Student: The target is bacterial uL22, a protein of the large ribosomal subunit. The site is a helical surface with an adjoining loop, and the binder is a nanobody, numbered sequentially rather than by an antibody scheme.

Target: MEVKAKLRFTRIAPRKARLVADLIRGKKSEEALNILTFTPKAAARIVVKLLKSAIANATQKKIDVDRLYVKAITVDQGPTMKRFMPRALGRATPIRKRTSHITIVLDER

Starting binder: EVQLVESGGGVVQPGGSLRLSCAASGFTLSNYAMYWYRQAAGIERELIATIIIGNFATYVDSVKGRFTISRDNSENTMYLQMNSLRAEDTGLYYCARRDERDPDSFYWGQGTLVTVSS

Structure prediction before any mutation:
Amino acid sequence: MEVKAKLRFTRIAPRKARLVADLIRGKKSEEALNILTFTPKAAARIVVKLLKSAIANATQKKIDVDRLYVKAITVDQGPTMKRFMPRALGRATPIRKRTSHITIVLDER
Amino acid sequence: EVQLVESGGGVVQPGGSLRLSCAASGFTLSNYAMYWYRQAAGIERELIATIIIGNFATYVDSVKGRFTISRDNSENTMYLQMNSLRAEDTGLYYCARRDERDPDSFYWGQGTLVTVSS
Repeated sequence: MEVKAKLRFTRIAPRKARLVADLIRGKKSEEALNILTFTPKAAARIVVKLLKSAIANATQKKIDVDRLYVKAITVDQGPTMKRFMPRALGRATPIRKRTSHITIVLDER
Repeated sequence: EVQLVESGGGVVQPGGSLRLSCAASGFTLSNYAMYWYRQAAGIERELIATIIIGNFATYVDSVKGRFTISRDNSENTMYLQMNSLRAEDTGLYYCARRDERDPDSFYWGQGTLVTVSS
């Protein structure tokens, strides 16, 4: 039985999120949680929250956590948000902030 | 030898509280995912709470907000704090750990009976 969790519009660049996603793809859910907890990257903090949500969803379906592994984790590019940095004499410089949509699929093994 | 011994069950009125204990021997409790199950009469055992590495706990909706799982590594003991008890919480409560040699099997305790009645 598959269990999914999705996080949309998260403020992390897709490339940075994909690097973290690659660390846990195919891992047992507890191993993946441990890897993320000890990964000192902002993207890891985001992905660990999503993984915890997926594990909680599995508990609702009465699936024990020992059987779960990360079957898939995908990172899709979300919208780019534009911000402006104030500069002298009424000028503003545009700043682009990338976002991502991250999906985790856990499955029983 | 892996052993699990539940205790703390009893009779309590609706709205009352109980704290269950699961004493573990033969293994270090904090190194394993641990589970609480319950079984009402005539029904299969159902998972109600899980605690895994980092003391991350998850619960089924029927107990979320009322039950809290925890563990004390110095006592090698897992706990289930049950608050705001309801008649439907009546049943036999088991702690469990997966058998590493047979992933379809669990080590079970003997169970502790919780009765919620007026």

Tutor: Each effect comes from comparing predicted interfaces, so structures and outcomes alike are computed, not measured. Every variant is made from, and compared with, the best so far: the working design.

Student: In CDR1, binder A33 grazes target E30 and D66. Is predicted binding lost with A33K?

Tutor: Yes, it declines sharply, and no reliable pose emerges. Despite the acidic neighbours, lysine probably lacks room.

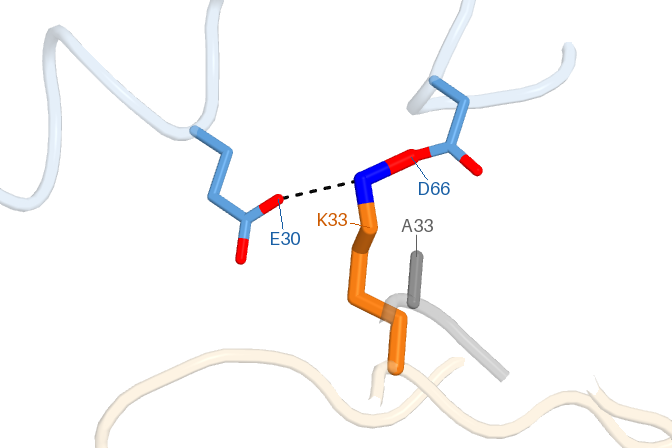
A33K beside target E30 and D66, with the old side chain gray, the new one orange and target residues blue. In every panel, a dashed line is a polar contact in that particular model; some don't hold up in repeat predictions, and the text doesn't count them.

Student: Binder T58 rests on target I55, A56 and T59, hydrogen-bonding to the last; binder F106 touches target D64. Does T58K+F106K improve predicted affinity?

Tutor: No, it drops steeply, leaving the pose uncertain. Either lysine might disrupt close packing.

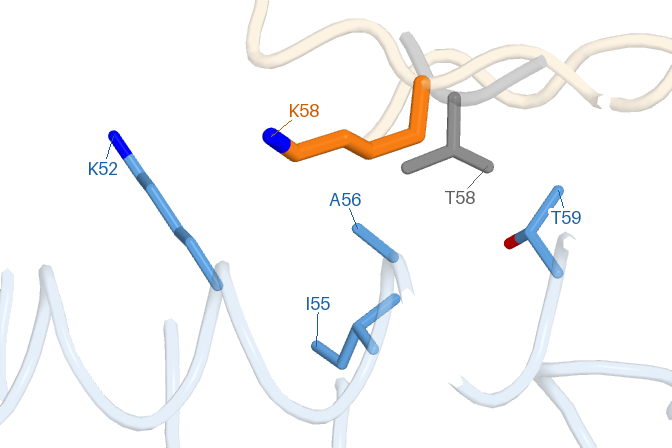
T58K beside target I55, A56 and T59.

Student: Binder Y35 lies against target D64 and D66 and hydrogen-bonds to V65 and D66; binder D104 salt-bridges target R67. Does Y35R+D104A hurt modelled binding?

Tutor: Yes, it hurts. R35 pairs with target D64 and D66, but A104 makes no steady contact, and binder L47 leaves target K62. The new salt bridges apparently cannot cover the losses.

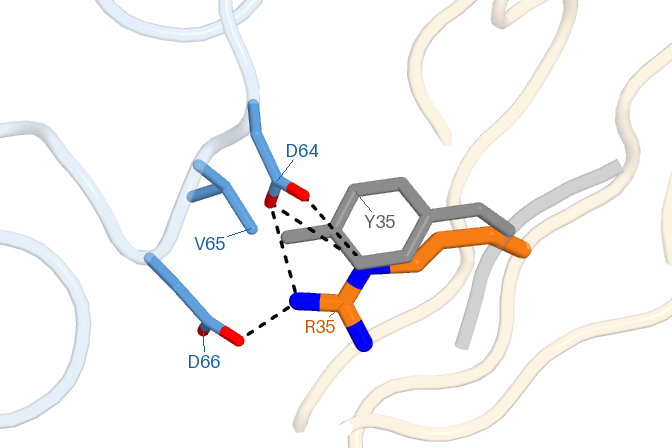
Y35R beside target D64, V65 and D66.

Student: In CDR2, binder I52 nestles against target E30, L33 and V65. With I52E, is predicted binding tightened or loosened?

Tutor: Greatly loosened, by the look of it, with no dependable pose. A negative charge likely suits neither the hydrophobic patch nor target E30.

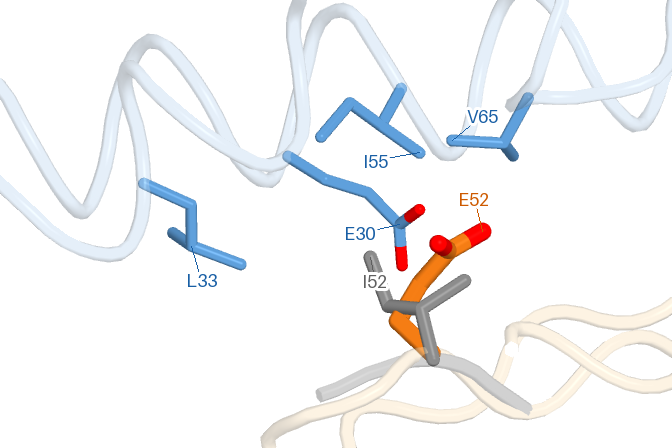
I52E overlaid on the earlier pose, near target E30, L33 and V65.

Student: Binder A33 and Y35 both border target D66. Does A33G+Y35W make the modelled binder less effective?

Tutor: Yes, far less, and its placement is uncertain. Glycine may loosen the loop, or tryptophan may crowd the site.

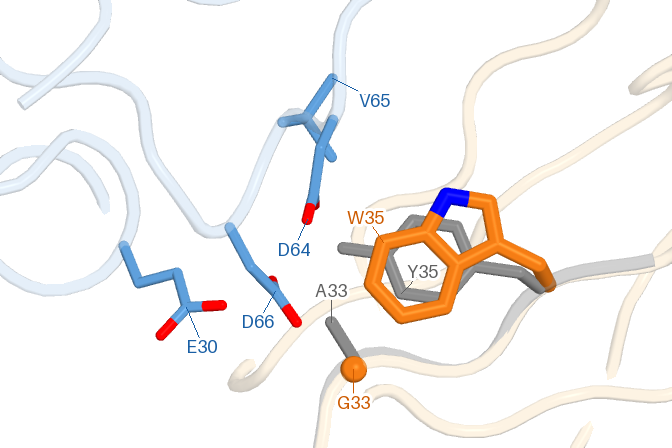
A33G+Y35W beside target E30, D64 and D66.

Student: Binder Y35 hydrogen-bonds to target V65 and D66, while binder I53 touches target E30, L33 and N34. Y35F+I53L would impair predicted recognition. True?

Tutor: Not true; it improves, and this becomes the working design. F35 keeps ring contact with target D64 and D66, and binder Y37 gains a hydrogen bond to target D64. L53 retains packing and a backbone hydrogen bond with target E30. This pair alone cannot show which substitution helps.

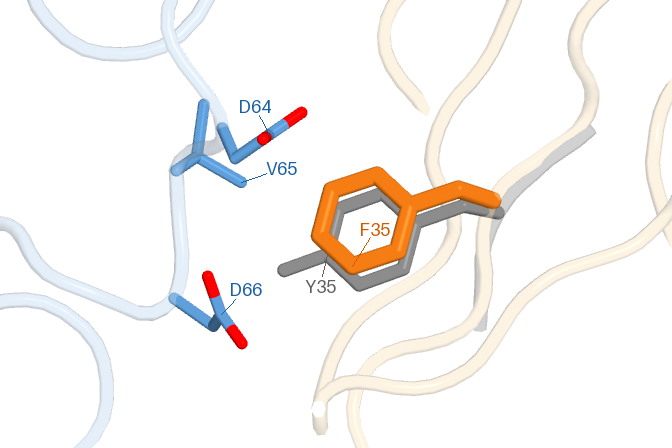
Y35F beside target D64, V65 and D66.

Student: Binder I52 now touches target E30 and I55. Is predicted binding lost with I52G?

Tutor: Yes, it falls heavily, without a credible pose. Removing the side chain probably leaves a cavity.

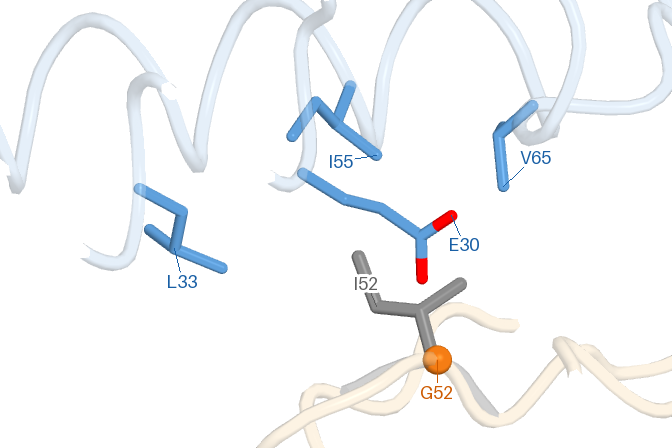
I52G overlaid on the earlier pose, near target E30 and I55.

Student: Binder F35 lies against target D64 and D66. Does the reversal F35Y improve computed affinity?

Tutor: No, it drops. Tyrosine hydrogen-bonds to both aspartates, but binder Y37 and F106 lose contact with target D64. This isolates a preference for phenylalanine: the hydroxyl seemingly costs its neighbours more than it contributes.

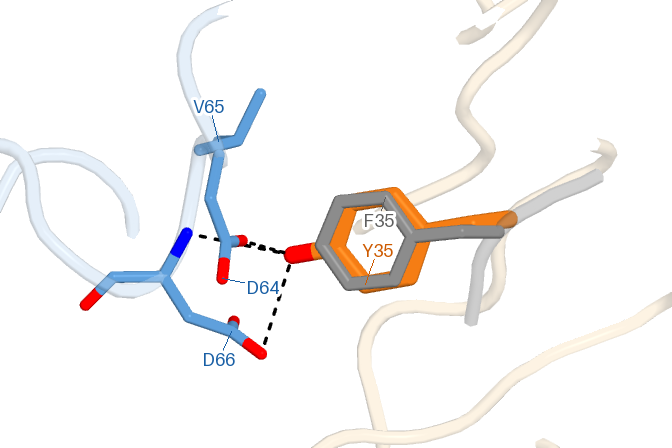
F35Y beside target D64, V65 and D66.

Student: Binder A33 now sits against target D66. Does A33Y hurt predicted binding?

Tutor: Yes, badly, and no convincing complex forms. As with lysine, the space seems too small.

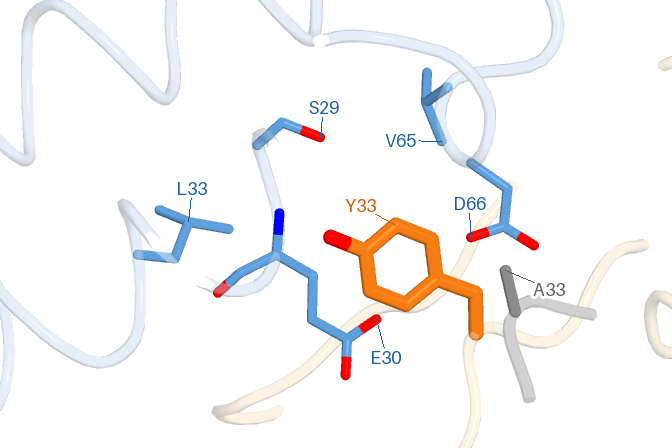
A33Y beside target E30, V65 and D66.

Student: In CDR3, binder R98 salt-bridges target D64 and D66, close to the like charge of target R67. With R98D, is modelled binding tightened or loosened?

Tutor: Much loosened, with the pose unresolved. Reversing the charge presumably turns attraction to both aspartates into repulsion.

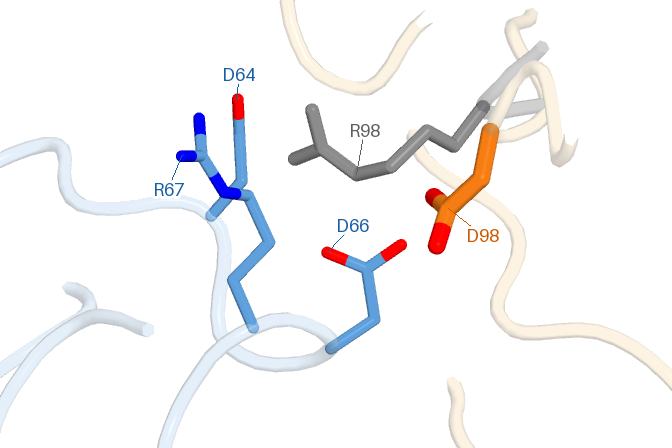
R98D overlaid on the earlier pose, near target D64, D66 and R67.

Student: Binder P103 only brushes target R67. Is P103E expected to render binding less effective?

Tutor: Yes, less effective. Glutamate also scarcely reaches that arginine, so the contacts don't explain the decline.

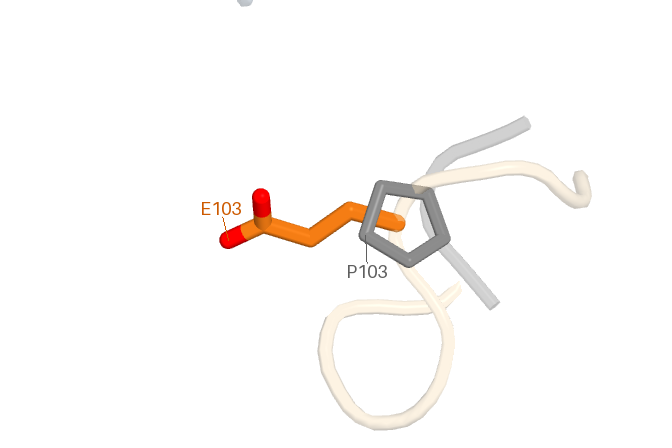
P103E, with no target residue close enough to draw.

Student: Binder I52 touches target E30 and I55, and binder T58 hydrogen-bonds to target T59. I52M+T58V would impair predicted recognition. True?

Tutor: True, severely, with no trustworthy pose. Valine lacks threonine's hydroxyl and methionine lacks isoleucine's branching; either could matter.

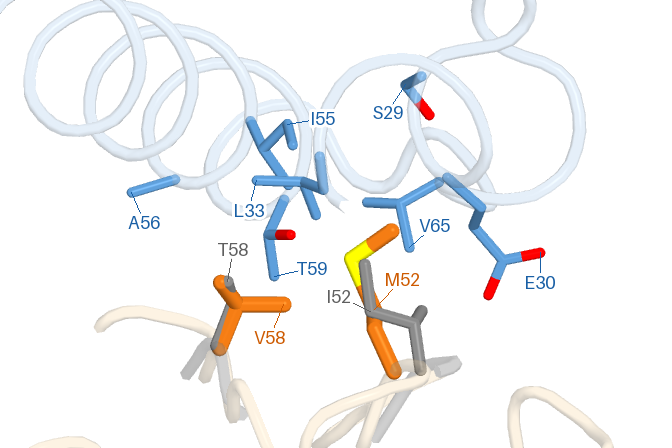
I52M+T58V beside target E30, I55 and T59.

Student: Binder G54 has no steady target contact. Is predicted binding lost with G54F?

Tutor: No, it gains substantially, and F54 joins the working design. The ring lies across target L33, N34, T37 and F38, although binder F56 loses target L33. Covering this partly hydrophobic helical patch, which glycine cannot reach, likely explains the gain.

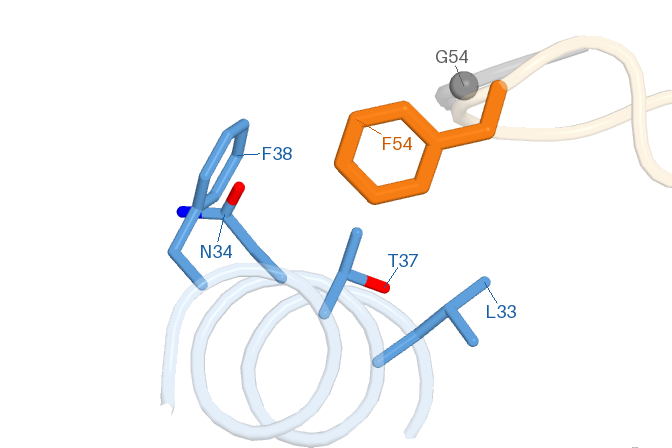
G54F beside target L33, N34, T37 and F38.

Student: Binder F35 meets target D64 and D66; binder T58 meets target I55, A56 and T59. Does F35N+T58Y improve predicted affinity?

Tutor: No, it plunges, and the placement becomes doubtful. Asparagine may cover too little surface, or tyrosine may crowd the helix.

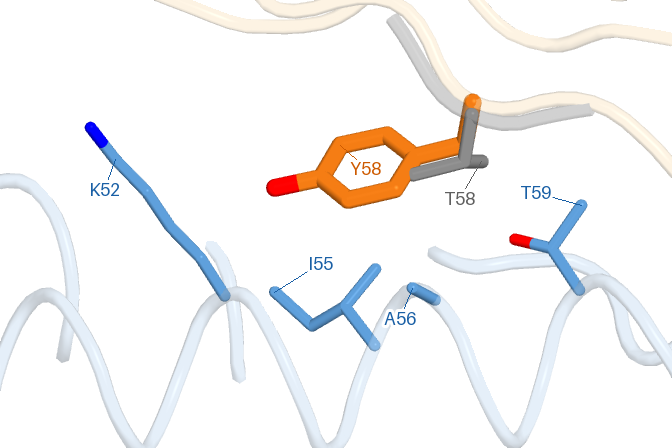
T58Y beside target I55, A56 and T59.

Student: Binder F56 leans on target K52 and I55, and binder F35 on the two aspartates. Does F35L+F56G hurt computed binding?

Tutor: Yes, greatly, leaving no reliable pose. Lost aromatic packing is a plausible cause, at either position or both.

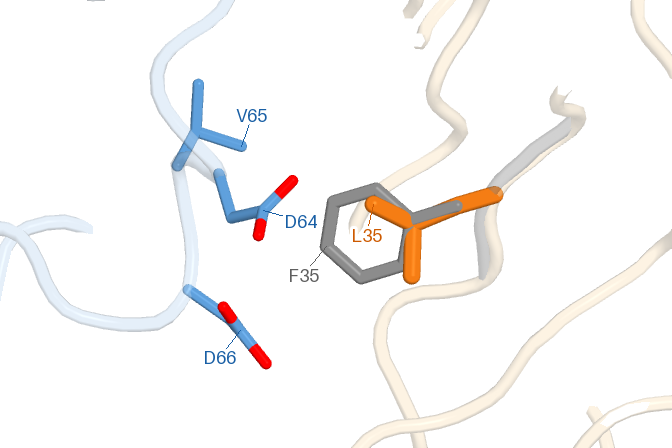
F35L overlaid on the earlier pose, near target D64, V65 and D66.

Student: Take binder F56 again, against target K52 and I55, and binder F106, against target D64. With F56Y+F106T, is predicted binding tightened or loosened?

Tutor: Sharply loosened, it appears, with no settled pose. The added hydroxyl at 56 may fit poorly, or the ring at 106 may be missed.

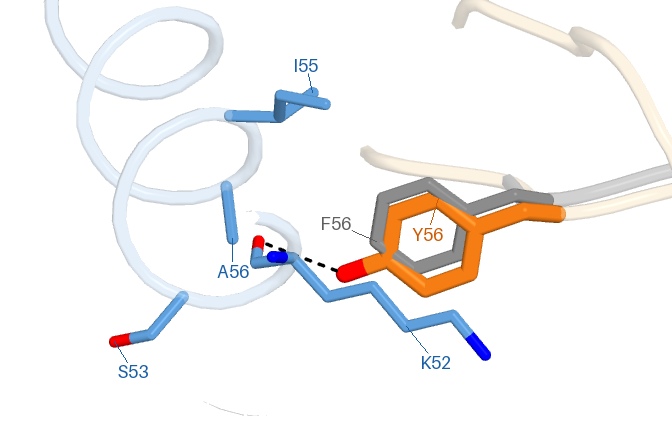
F56Y beside target K52, I55 and A56.

Student: Binder I52 contacts target E30 and I55, while binder Y59 skims target T59 and Q60. Does I52L+Y59S make modelled binding less effective?

Tutor: Yes, far less. L52 keeps those contacts and adds target V65, and S59 makes a backbone hydrogen bond to target Q60. However, binder D61 loses its hydrogen bond to that glutamine, and binder L53 leaves target N34. These modest trades don't explain so large a fall.

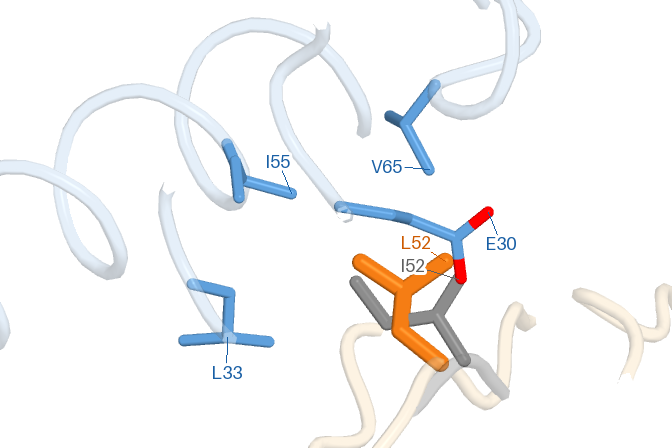
I52L beside target E30, I55 and V65.

Student: Binder L53 touches target E30 and N34, and binder P103 grazes target R67. L53I+P103R would impair predicted recognition. True?

Tutor: Not true; it improves, and both substitutions enter the working design. I53 keeps leucine's contacts and adds target L33, while R103 makes a backbone hydrogen bond with target R67 despite their like charges. Either addition could be responsible.

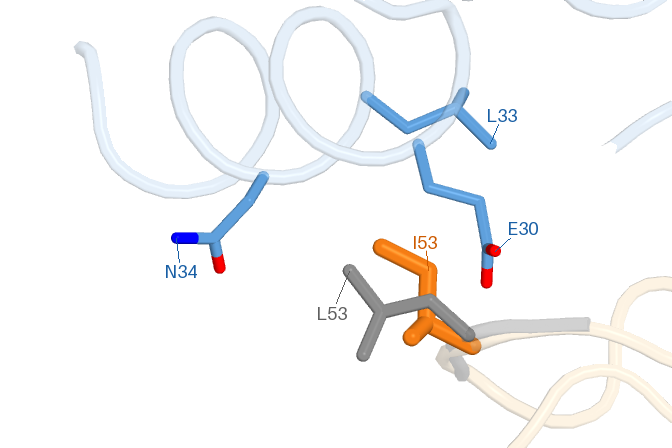
L53I beside target E30, L33 and N34.

Student: Binder F56 rests on target K52 and I55, and binder R98 pairs with target D64 and D66. Is predicted binding lost with F56Q+R98N?

Tutor: Yes, it declines steeply, and the pose is uncertain. Losing the ring, the positive charge or both probably accounts for it.

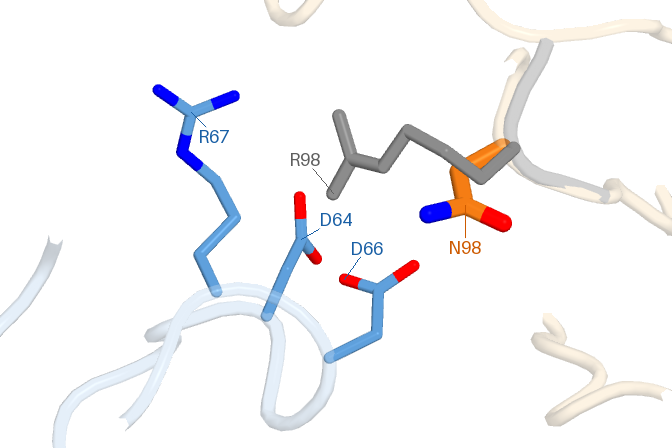
R98N overlaid on the earlier pose, near target D64, D66 and R67.

Student: Which design comes out best overall?

Tutor: The one carrying Y35F+G54F+P103R, with position 53 back at isoleucine. Its interface is confidently modelled, and its predicted binding is far better than the starting binder's.

Final binder: EVQLVESGGGVVQPGGSLRLSCAASGFTLSNYAMFWYRQAAGIERELIATIIIFNFATYVDSVKGRFTISRDNSENTMYLQMNSLRAEDTGLYYCARRDERDRDSFYWGQGTLVTVSS

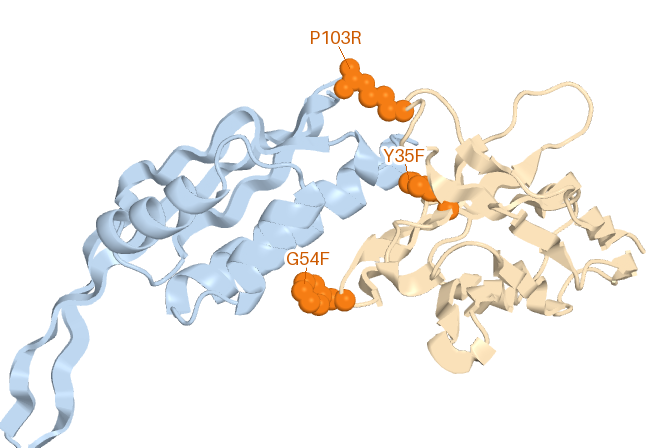
The final complex, with the target pale blue, the binder pale orange and side chains that differ from the start as orange spheres.

Student: What does this target want from a binder?

Tutor: The predictions favor hydrophobic CDR2 side chains against the target's helices: I52, I53, F56 and, with the clearest gain, F54. Beside them, binder T58 offers a compact shape and a hydrogen bond to target T59.

At target D64 and D66, they favor a ring without a hydroxyl at binder 35 and a positive charge at 98, supported by binder Y37 and F106. Around the edge, binder E46 pairs with target K62, binder D61 hydrogen-bonds to target Q60, and binder R103 and D104 engage target R67.

They argue against bulk at binder 33, glycine or glutamate at 52, and acidic residues at 98 or 103. Binder F56, T58 and F106 also look best left alone, though that evidence comes only from paired substitutions.